Scientist: What is the starting design, and how does it sit on its target?

The target is a bacterial DUF4286 family protein: MSDLPEHMLIVTARVDPSVESEWNHWYDAVHLPEILDCPGFLDARRYVTAFDGQREYVTVYRLASPTALDGEIFNARRGWYQFAAHVTATVRAFTALKMETGS

The binder is an antibody Fv: VH: EVQLVQSGAEVKKPGASVKVSCKASGYTSTSRLSHWVRQAPGQGLEWMGRILLLNGATNYAQKFQGRVTMTRDTSISTAYMELSRLRSDDTAVYYCARSIEEYWGQGTLVTVSS VL: QSVLTQPPSVSEAPRQRVTISCSGSSSNIGGYGVHWYQQLPGKAPKLLIYYDNKRAAGVSDRFSGSKSGTSASLAISGLQSEDEADYYCAAWDYKLYGWVFGGGTKLTVL

Predicted structure:
């Protein structure tokens, strides 16, 4: 179907279990749609891993280019809002690694 | 510039349905979020819901849950709002907006009368 | 009844400054940014301010927004006759799962 993204933003997160249900609902109903509405954000998917009593979440956003992260709209919308004290997250952008063909 | 062009005014009887269209024309809009807001004559703005054009996911205001359906056809850059079981207090101008920060359509007057 | 409370009308003389208030709660203004819209007679709404204090593209610096706690304010300086309009505040409400608007404020420039 679609190729893997040339440019992407990866968000990893752990959330306090006490607010996990509310955080996931907010993330799916509000936050993800609002970030996807920003210029340069092309699509996204959320993933989760489960292990002994703890979940870790990953959101992958396909970007048109790394400059998507410089926009005023994106920078106004990003963040964890009322959940900030309950979320530990990393946010990093990636560009596809060009493979060397030296052989 | 992006323009949001809505379908024309409609007159409906109570109990009928109405489907309003909203087409992006001109330059391609970067917005993937289509909101619908209505305004009864002489009154304020009332949010009805939104659809994410990327995948069709919807969120409807509680007041309209069960009566409103929002859809899109990405091949013609068009969003739709359908309101069923109309009654006289649904008489309003219905607006679409592709993003709160971008543009609003010109509005579509829907009059519900017997 | 609107979820956000605005005065129904305000008025002020040309070239003066006016403020329009918007009162909400912790589930809307207190948790999210406030947007402000101008609606000229017979026209669609137009975004003025987003996320409390950021001006939309092409909006004069005579318009400014602020927020404190669960209340927000739109200020308009150097009033002109073309500023006569209805002004609406809006915010996301995470308990209602939707955008909520104030009832609107009619500005008259006397």
């Amino acid at each position: 179907m679609s190729d893997l993204p040339e440019h992407m933003l990866i968000v990893t997160a752990r959330v306090d279990p006490s607010v996990e249900s509310e955080w996931n609902h907010w993330y799916d109903a509000v936050h993800l749609p609002e970030i996807l509405d920003c210029p340069g954000f092309l699509d996204a998917r959320r993933y989760v891993t489960a292990f002994d009593g703890q979940r870790e979440y990953v959101t992958v956003y396909r970007l048109a280019s790394p400059t998507a992260l410089d926009g005023e709209i994106f920078n106004a919308r990003r963040g964890w809002y009322q959940f900030a004290a309950h979320v530990t997250a990393t946010v990093r952008a990636f560009t596809a690694l060009k493979m060397e063909t030296g052989s | 510039e992006v323009q949001l062009v809505q379908s024309g005014a409609e007159v409906k009887k109570p109990g009928a349905s109405v489907k309003v269209s909203c087409k992006a024309s001109g330059y391609t809009s970067t917005s993937r979020l289509s909101h619908w807001v209505r305004q009864a004559p002489g009154q304020g703005l009332e949010w009805m819901g939104r659809i994410l054009l990327l995948n069709g996911a919807t969120n409807y205001a509680q007041k309209f849950q069960g009566r409103v359906t929002m859809t899109r056809d990405t091949s013609i850059s068009t969003a739709y709002m359908e309101l069923s079981r109309l009654r006289s207090d649904d008489t309003a101008v219905y607006y679409c907006a592709r993003s709160i920060e971008e543009y609003w359509g010109q509005g579509t007057l829907v009059t519900v009368s017997s | 009844q609107s979820v956000l409370t605005q005065p129904p009308s305000v008025s002020e003389a040309p070239r003066q400054r006016v403020t329009i208030s918007c009162s909400g709660s912790s589930s809307n203004i207190g948790g999210y940014g406030v947007h402000w819209y101008q609606q000229l007679p017979g026209k669609a709404p137009k975004l003025l301010i987003y996320y409390d204090n950021k001006r939309a593209a092409g909006v004069s610096d005579r318009f400014s927004g602020s927020k404190s706690g669960t209340s927000a304010s739109l200020a308009i300086s150097g009033l002109q006759s073309e500023d006569e309009a209805d002004y609406y505040c809006a915010a996301w409400d995470y308990k209602l799962y939707g955008w909520v608007f104030g009832g609107g404020t009619k500005l008259t420039v006397l």

Colleague: The structures and binding effects here are all computed, so treat them as plausible estimates rather than measurements. Binder residues are marked HC or LC, for heavy or light chain, and numbered sequentially along each.

HC S31, HC S99 and the backbones of HC R32 and L33 hydrogen-bond to target D37. HC L33 and L52 rest against target P33 in the same helix, while LC aromatics cover target H25, W26, V30, A76, R77, Y81 and Q82. Each trial alters the parent, meaning the best design so far.

Scientist: What happens with HC R50G and LC Y32G?

Colleague: The pair is predicted to weaken binding greatly. In the parent, HC R50 hydrogen-bonds to the backbone of target A29, and LC Y32 bonds to target W26 and lies against Y81. Glycine removes both side chains, and no reliable pose emerges.

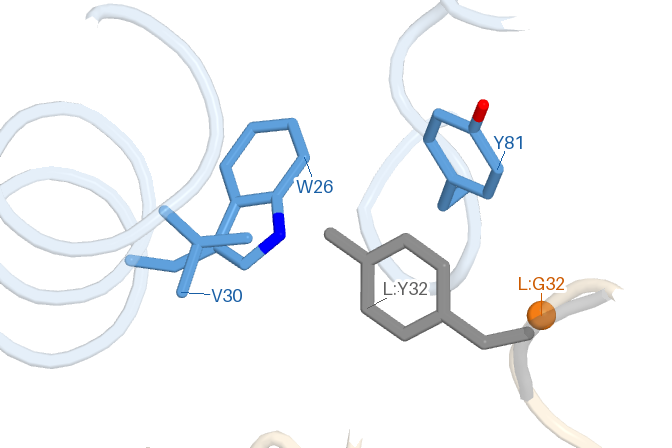
LC Y32G overlaid on the parent's pose, with the old residue gray, the new orange, and target W26, V30 and Y81 blue. These views use one predicted model apiece and draw its polar contacts as dashes; the description keeps to bonds found in a majority of the models.

Scientist: And HC A57R?

Colleague: It ranks lower. This CDR-H2 alanine has no lasting target contact, and the variant's placement is uncertain, so contacts don't explain the drop.

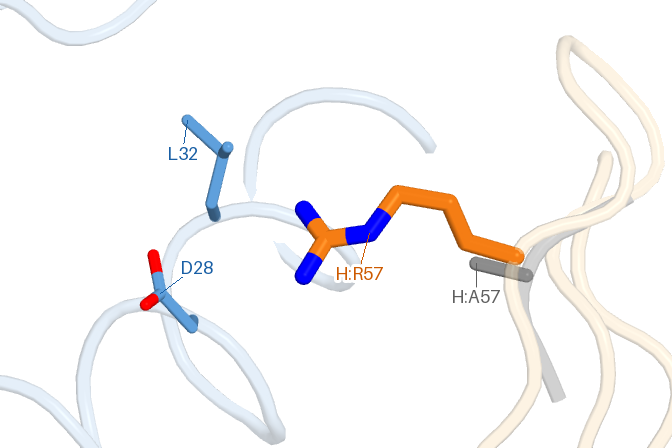
HC A57R with target D28 and L32.

Scientist: What about LC Y32F with LC Y51F?

Colleague: Binding is predicted to weaken. LC Y51 lies against target A76 and R77, while LC Y32 hydrogen-bonds to target W26. Phenylalanine keeps the rings but lacks the hydroxyls, which may matter, though the pose is uncertain and neither swap is isolated.

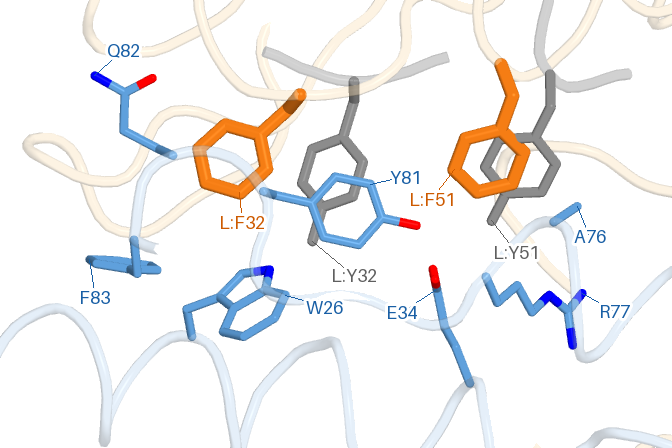
LC Y51F and Y32F with target W26, A76, R77 and Y81.

Scientist: How does HC S31N fare?

Colleague: It ranks below the parent. The CDR-H1 serine hydrogen-bonds to target D37. Asparagine is also polar but perhaps too long for that geometry; there is no dependable pose to check.

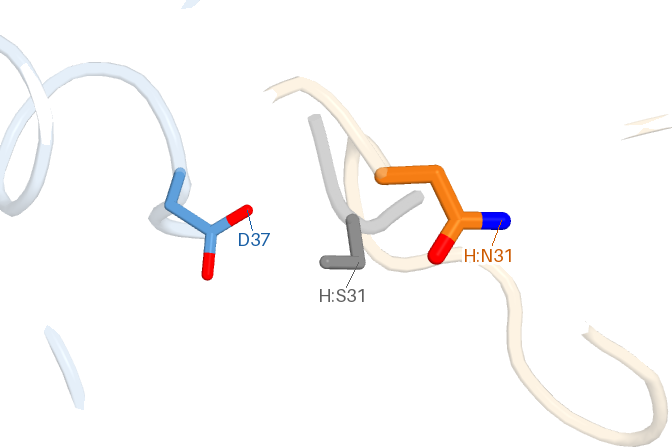
HC S31N with target D37.

Scientist: HC N55D together with HC E101D?

Colleague: That ranks far lower. HC E101 forms a salt bridge with target R77, while HC N55 has no steady partner. Shortening the glutamate could break the bridge, and extra negative charge may suit this acidic target poorly. With the pose unresolved, both remain guesses.

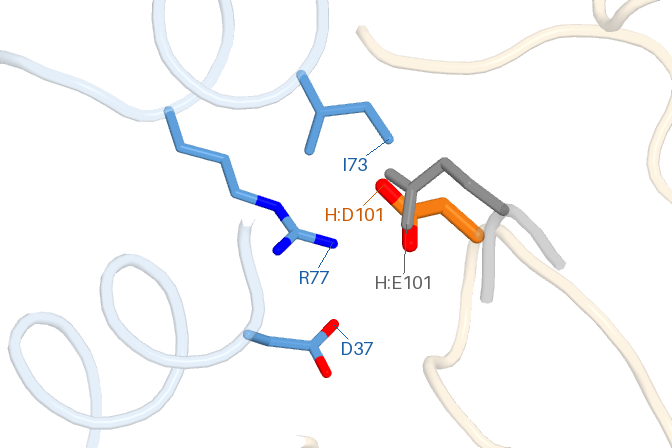
HC E101D on the parent's pose, with target D37, I73 and R77.

Scientist: What do HC L33W and LC K54R do?

Colleague: They are predicted to weaken binding sharply. HC L33 fits against target P33 and D37, whereas LC K54 makes no regular contact. Tryptophan may crowd the helix, but the variant has no trustworthy placement, and either swap could contribute.

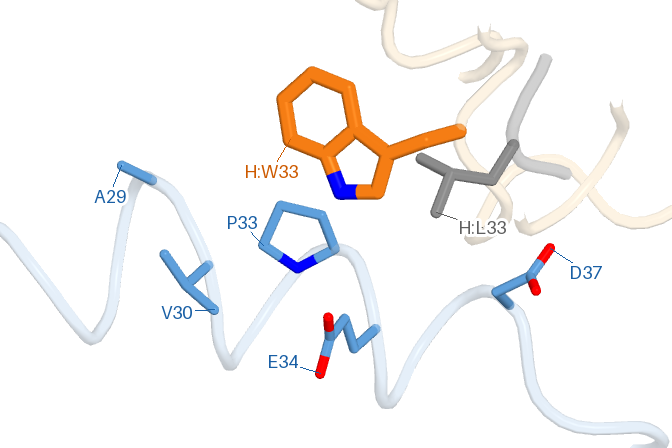
HC L33W on the parent's pose, with target P33, E34 and D37.

Scientist: And HC L52F?

Colleague: It ranks far higher and becomes the parent. Leucine touches target P33; phenylalanine reaches both P33 and L36, probably covering this hydrophobic patch more fully. Elsewhere, LC Y50 gains contact with target I73 and LC Y97 with target V30, while HC L54 leaves target D43.

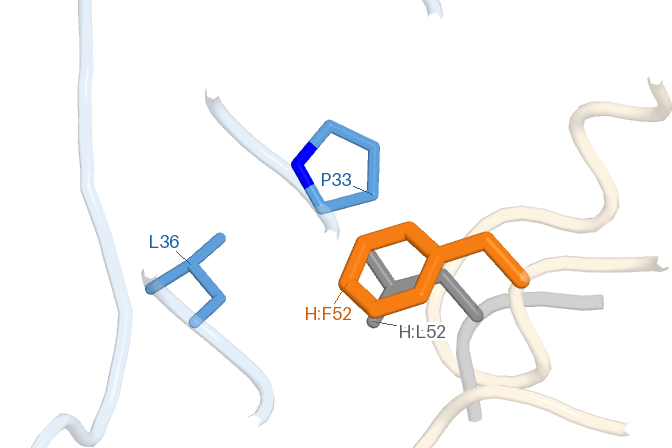
HC L52F with target P33 and L36.

Scientist: What about HC S99K with LC Y97S?

Colleague: Predicted binding weakens greatly. HC S99 hydrogen-bonds to target D37, and LC Y97 covers target H25 and V30. Lysine may be too long despite its complementary charge, and serine offers much less surface than a ring. The new contacts can't be assigned reliably.

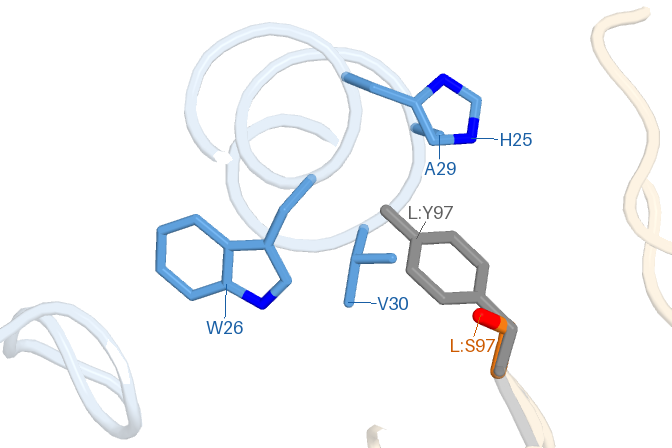
LC Y97S on the parent's pose, with target H25, W26 and V30.

Scientist: How does HC S31N do in this parent?

Colleague: It ranks far lower. Here the serine only grazes target D37, and the variant's pose is uncertain, so contacts explain little. Space may simply be tight.

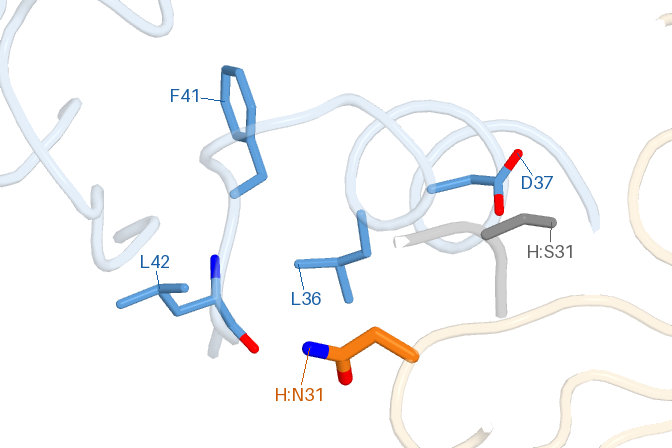
HC S31N on the parent's pose, with target L36, D37, F41 and L42.

Scientist: HC R50V plus LC Y32S?

Colleague: The prediction is much weaker binding. HC R50 now forms a salt bridge with target E34 besides bonding to A29. LC Y32 hydrogen-bonds to target W26 and Q82 and leans on Y81. The shorter replacements probably cannot reach those partners, and no clear pose results.

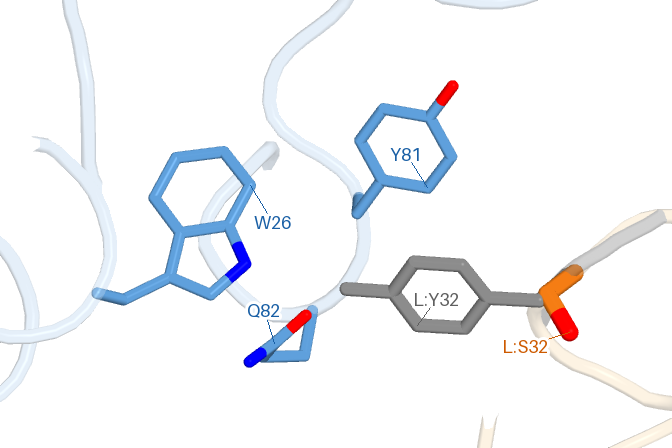
LC Y32S on the parent's pose, with target W26, Y81 and Q82.

Scientist: What does HC L33Y do?

Colleague: It ranks far below the parent. Leucine nestles against target P33, E34 and D37, its backbone bonding to D37. The variant's placement is doubtful, but this single swap suggests that a large aromatic fits poorly here.

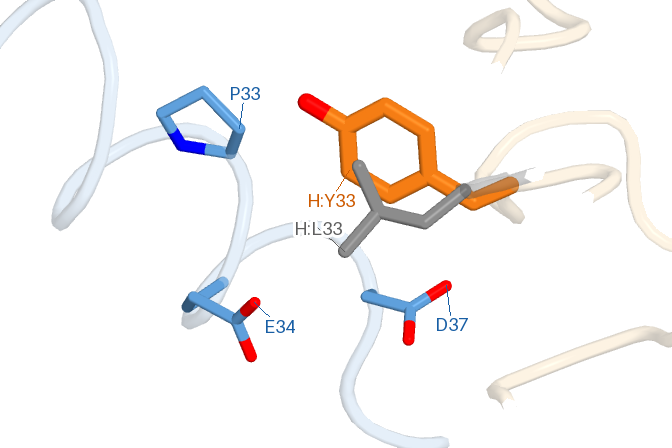
HC L33Y with target P33, E34 and D37.

Scientist: And LC G31T?

Colleague: It is predicted to strengthen binding and is carried forward. Glycine only brushes target Y81, while threonine sits against Y81 and Q82. A small side chain plausibly fills spare room between CDR-L1 and that target loop.

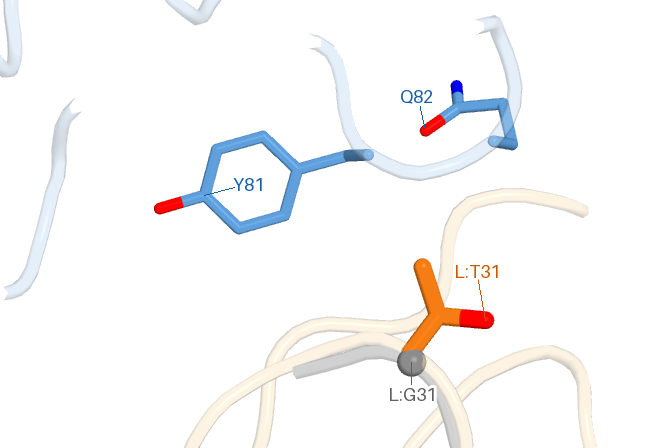
LC G31T with target Y81 and Q82.

Scientist: What about HC A57R in this parent?

Colleague: It ranks far lower. Neither residue holds a target contact, but the binder shifts. HC R50 loses its bridge to target E34, HC F52 leaves target L36, and LC T31 leaves target Y81. New LC contacts with target E22, W26 and F83 apparently don't compensate.

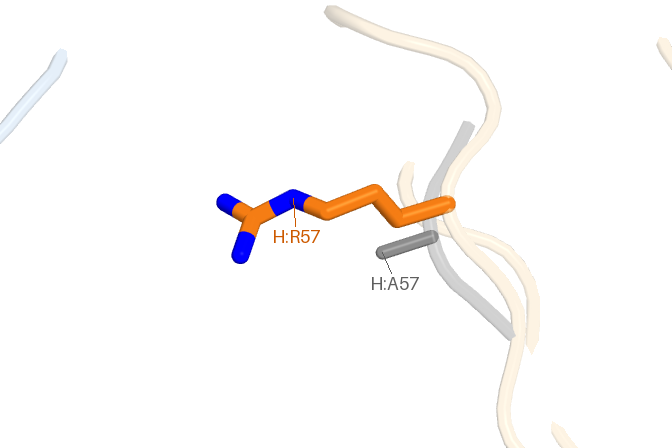
HC A57R, with the parent overlaid on the new pose.

Scientist: And HC S31N combined with HC A57R?

Colleague: Together they are predicted to weaken binding greatly. The serine's hydrogen bond to target D37 gives way to a glancing touch. The pose moves, and although HC R32 and R98 gain contacts with target D37, the same links to target E34, L36 and Y81 disappear.

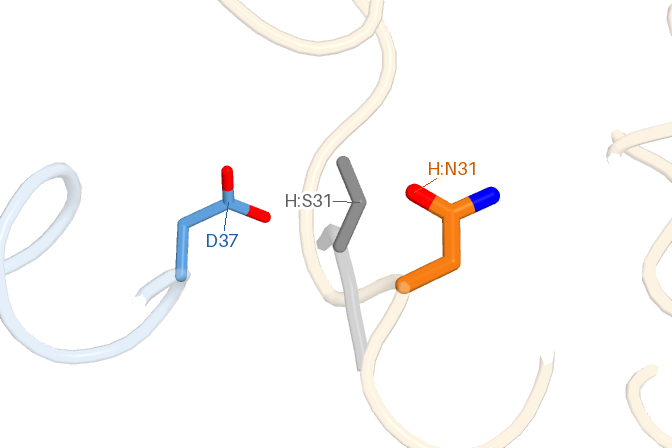
HC S31N with target D37.

Scientist: How about HC L54K with HC A57R?

Colleague: That trial ranks lower. Leucine hardly reaches target L42, whereas lysine bonds to its backbone and forms a salt bridge with target D43. Yet the shifted pose loses those three links again and brings HC E101 near the like-charged target E34. The drop is smaller than with HC A57R alone, so lysine may offset some harm.

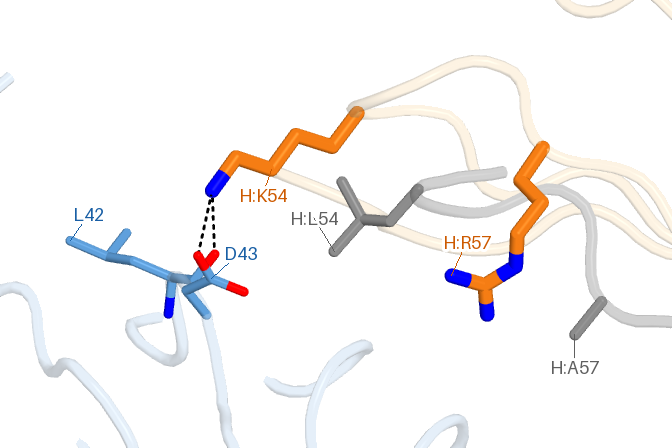
HC L54K and A57R with target L42 and D43.

Scientist: What happens with HC I100S and LC W92F?

Colleague: The pair ranks higher, and both are kept. The CDR-H3 isoleucine has no steady contact, while serine lightly touches target D37, I73 and R77. Either aromatic at LC 92 rests on target V30. Smaller side chains may ease the fit, but the contacts change little and neither swap can take the credit alone.

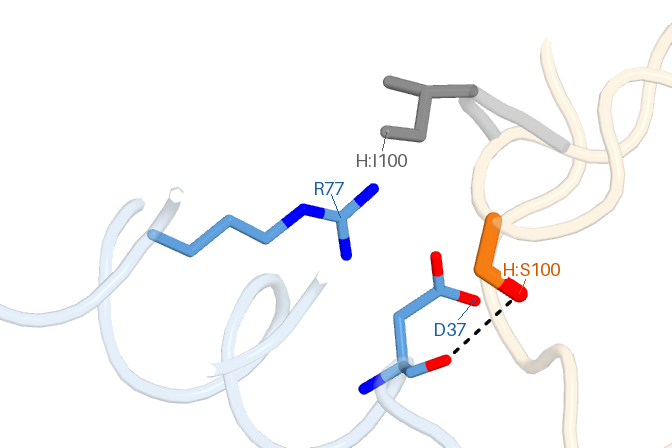
HC I100S with target D37 and R77, the parent overlaid on the new pose.

Scientist: Which design is best overall?

Colleague: The one carrying HC L52F, HC I100S, LC G31T and LC W92F, which ranks far higher than the start and has a confidently predicted interface.

Its sequence is: VH: EVQLVQSGAEVKKPGASVKVSCKASGYTSTSRLSHWVRQAPGQGLEWMGRIFLLNGATNYAQKFQGRVTMTRDTSISTAYMELSRLRSDDTAVYYCARSSEEYWGQGTLVTVSS VL: QSVLTQPPSVSEAPRQRVTISCSGSSSNIGTYGVHWYQQLPGKAPKLLIYYDNKRAAGVSDRFSGSKSGTSASLAISGLQSEDEADYYCAAFDYKLYGWVFGGGTKLTVL

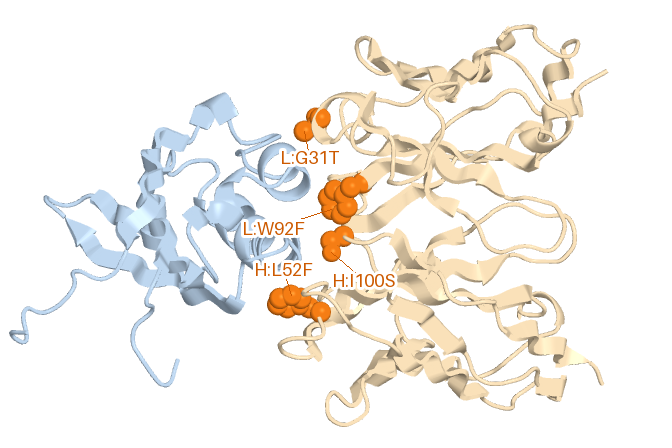
The whole final complex, with the target pale blue, the binder pale orange and the changed side chains as orange spheres.

Scientist: So what does this target want from a binder?

Colleague: Around target D37, the predictions favor a small serine at HC 31 and backbone hydrogen bonds from HC R32 and L33. Along that helix, they favor leucine at HC 33, phenylalanine at HC 52 over target P33 and L36, and a long, positive HC R50 reaching target A29 and E34.

They also favor threonine at LC 31 beside target Y81, and aromatics across the neighboring surface. LC Y32, Y50 and Y51 combine packing with hydrogen bonds, while LC F92, Y94 and Y97 cover target H25, W26, V30 and Q82. Support for these aromatics and HC R50 comes only from modelled contacts and paired swaps, as does that for serine at HC 100.

The predictions disfavor large aromatics at HC 33, asparagine at HC 31, arginine at HC 57, and shortening HC R50 and LC Y32 together. Even a new salt bridge may not pay when the binder shifts and gives up contacts elsewhere.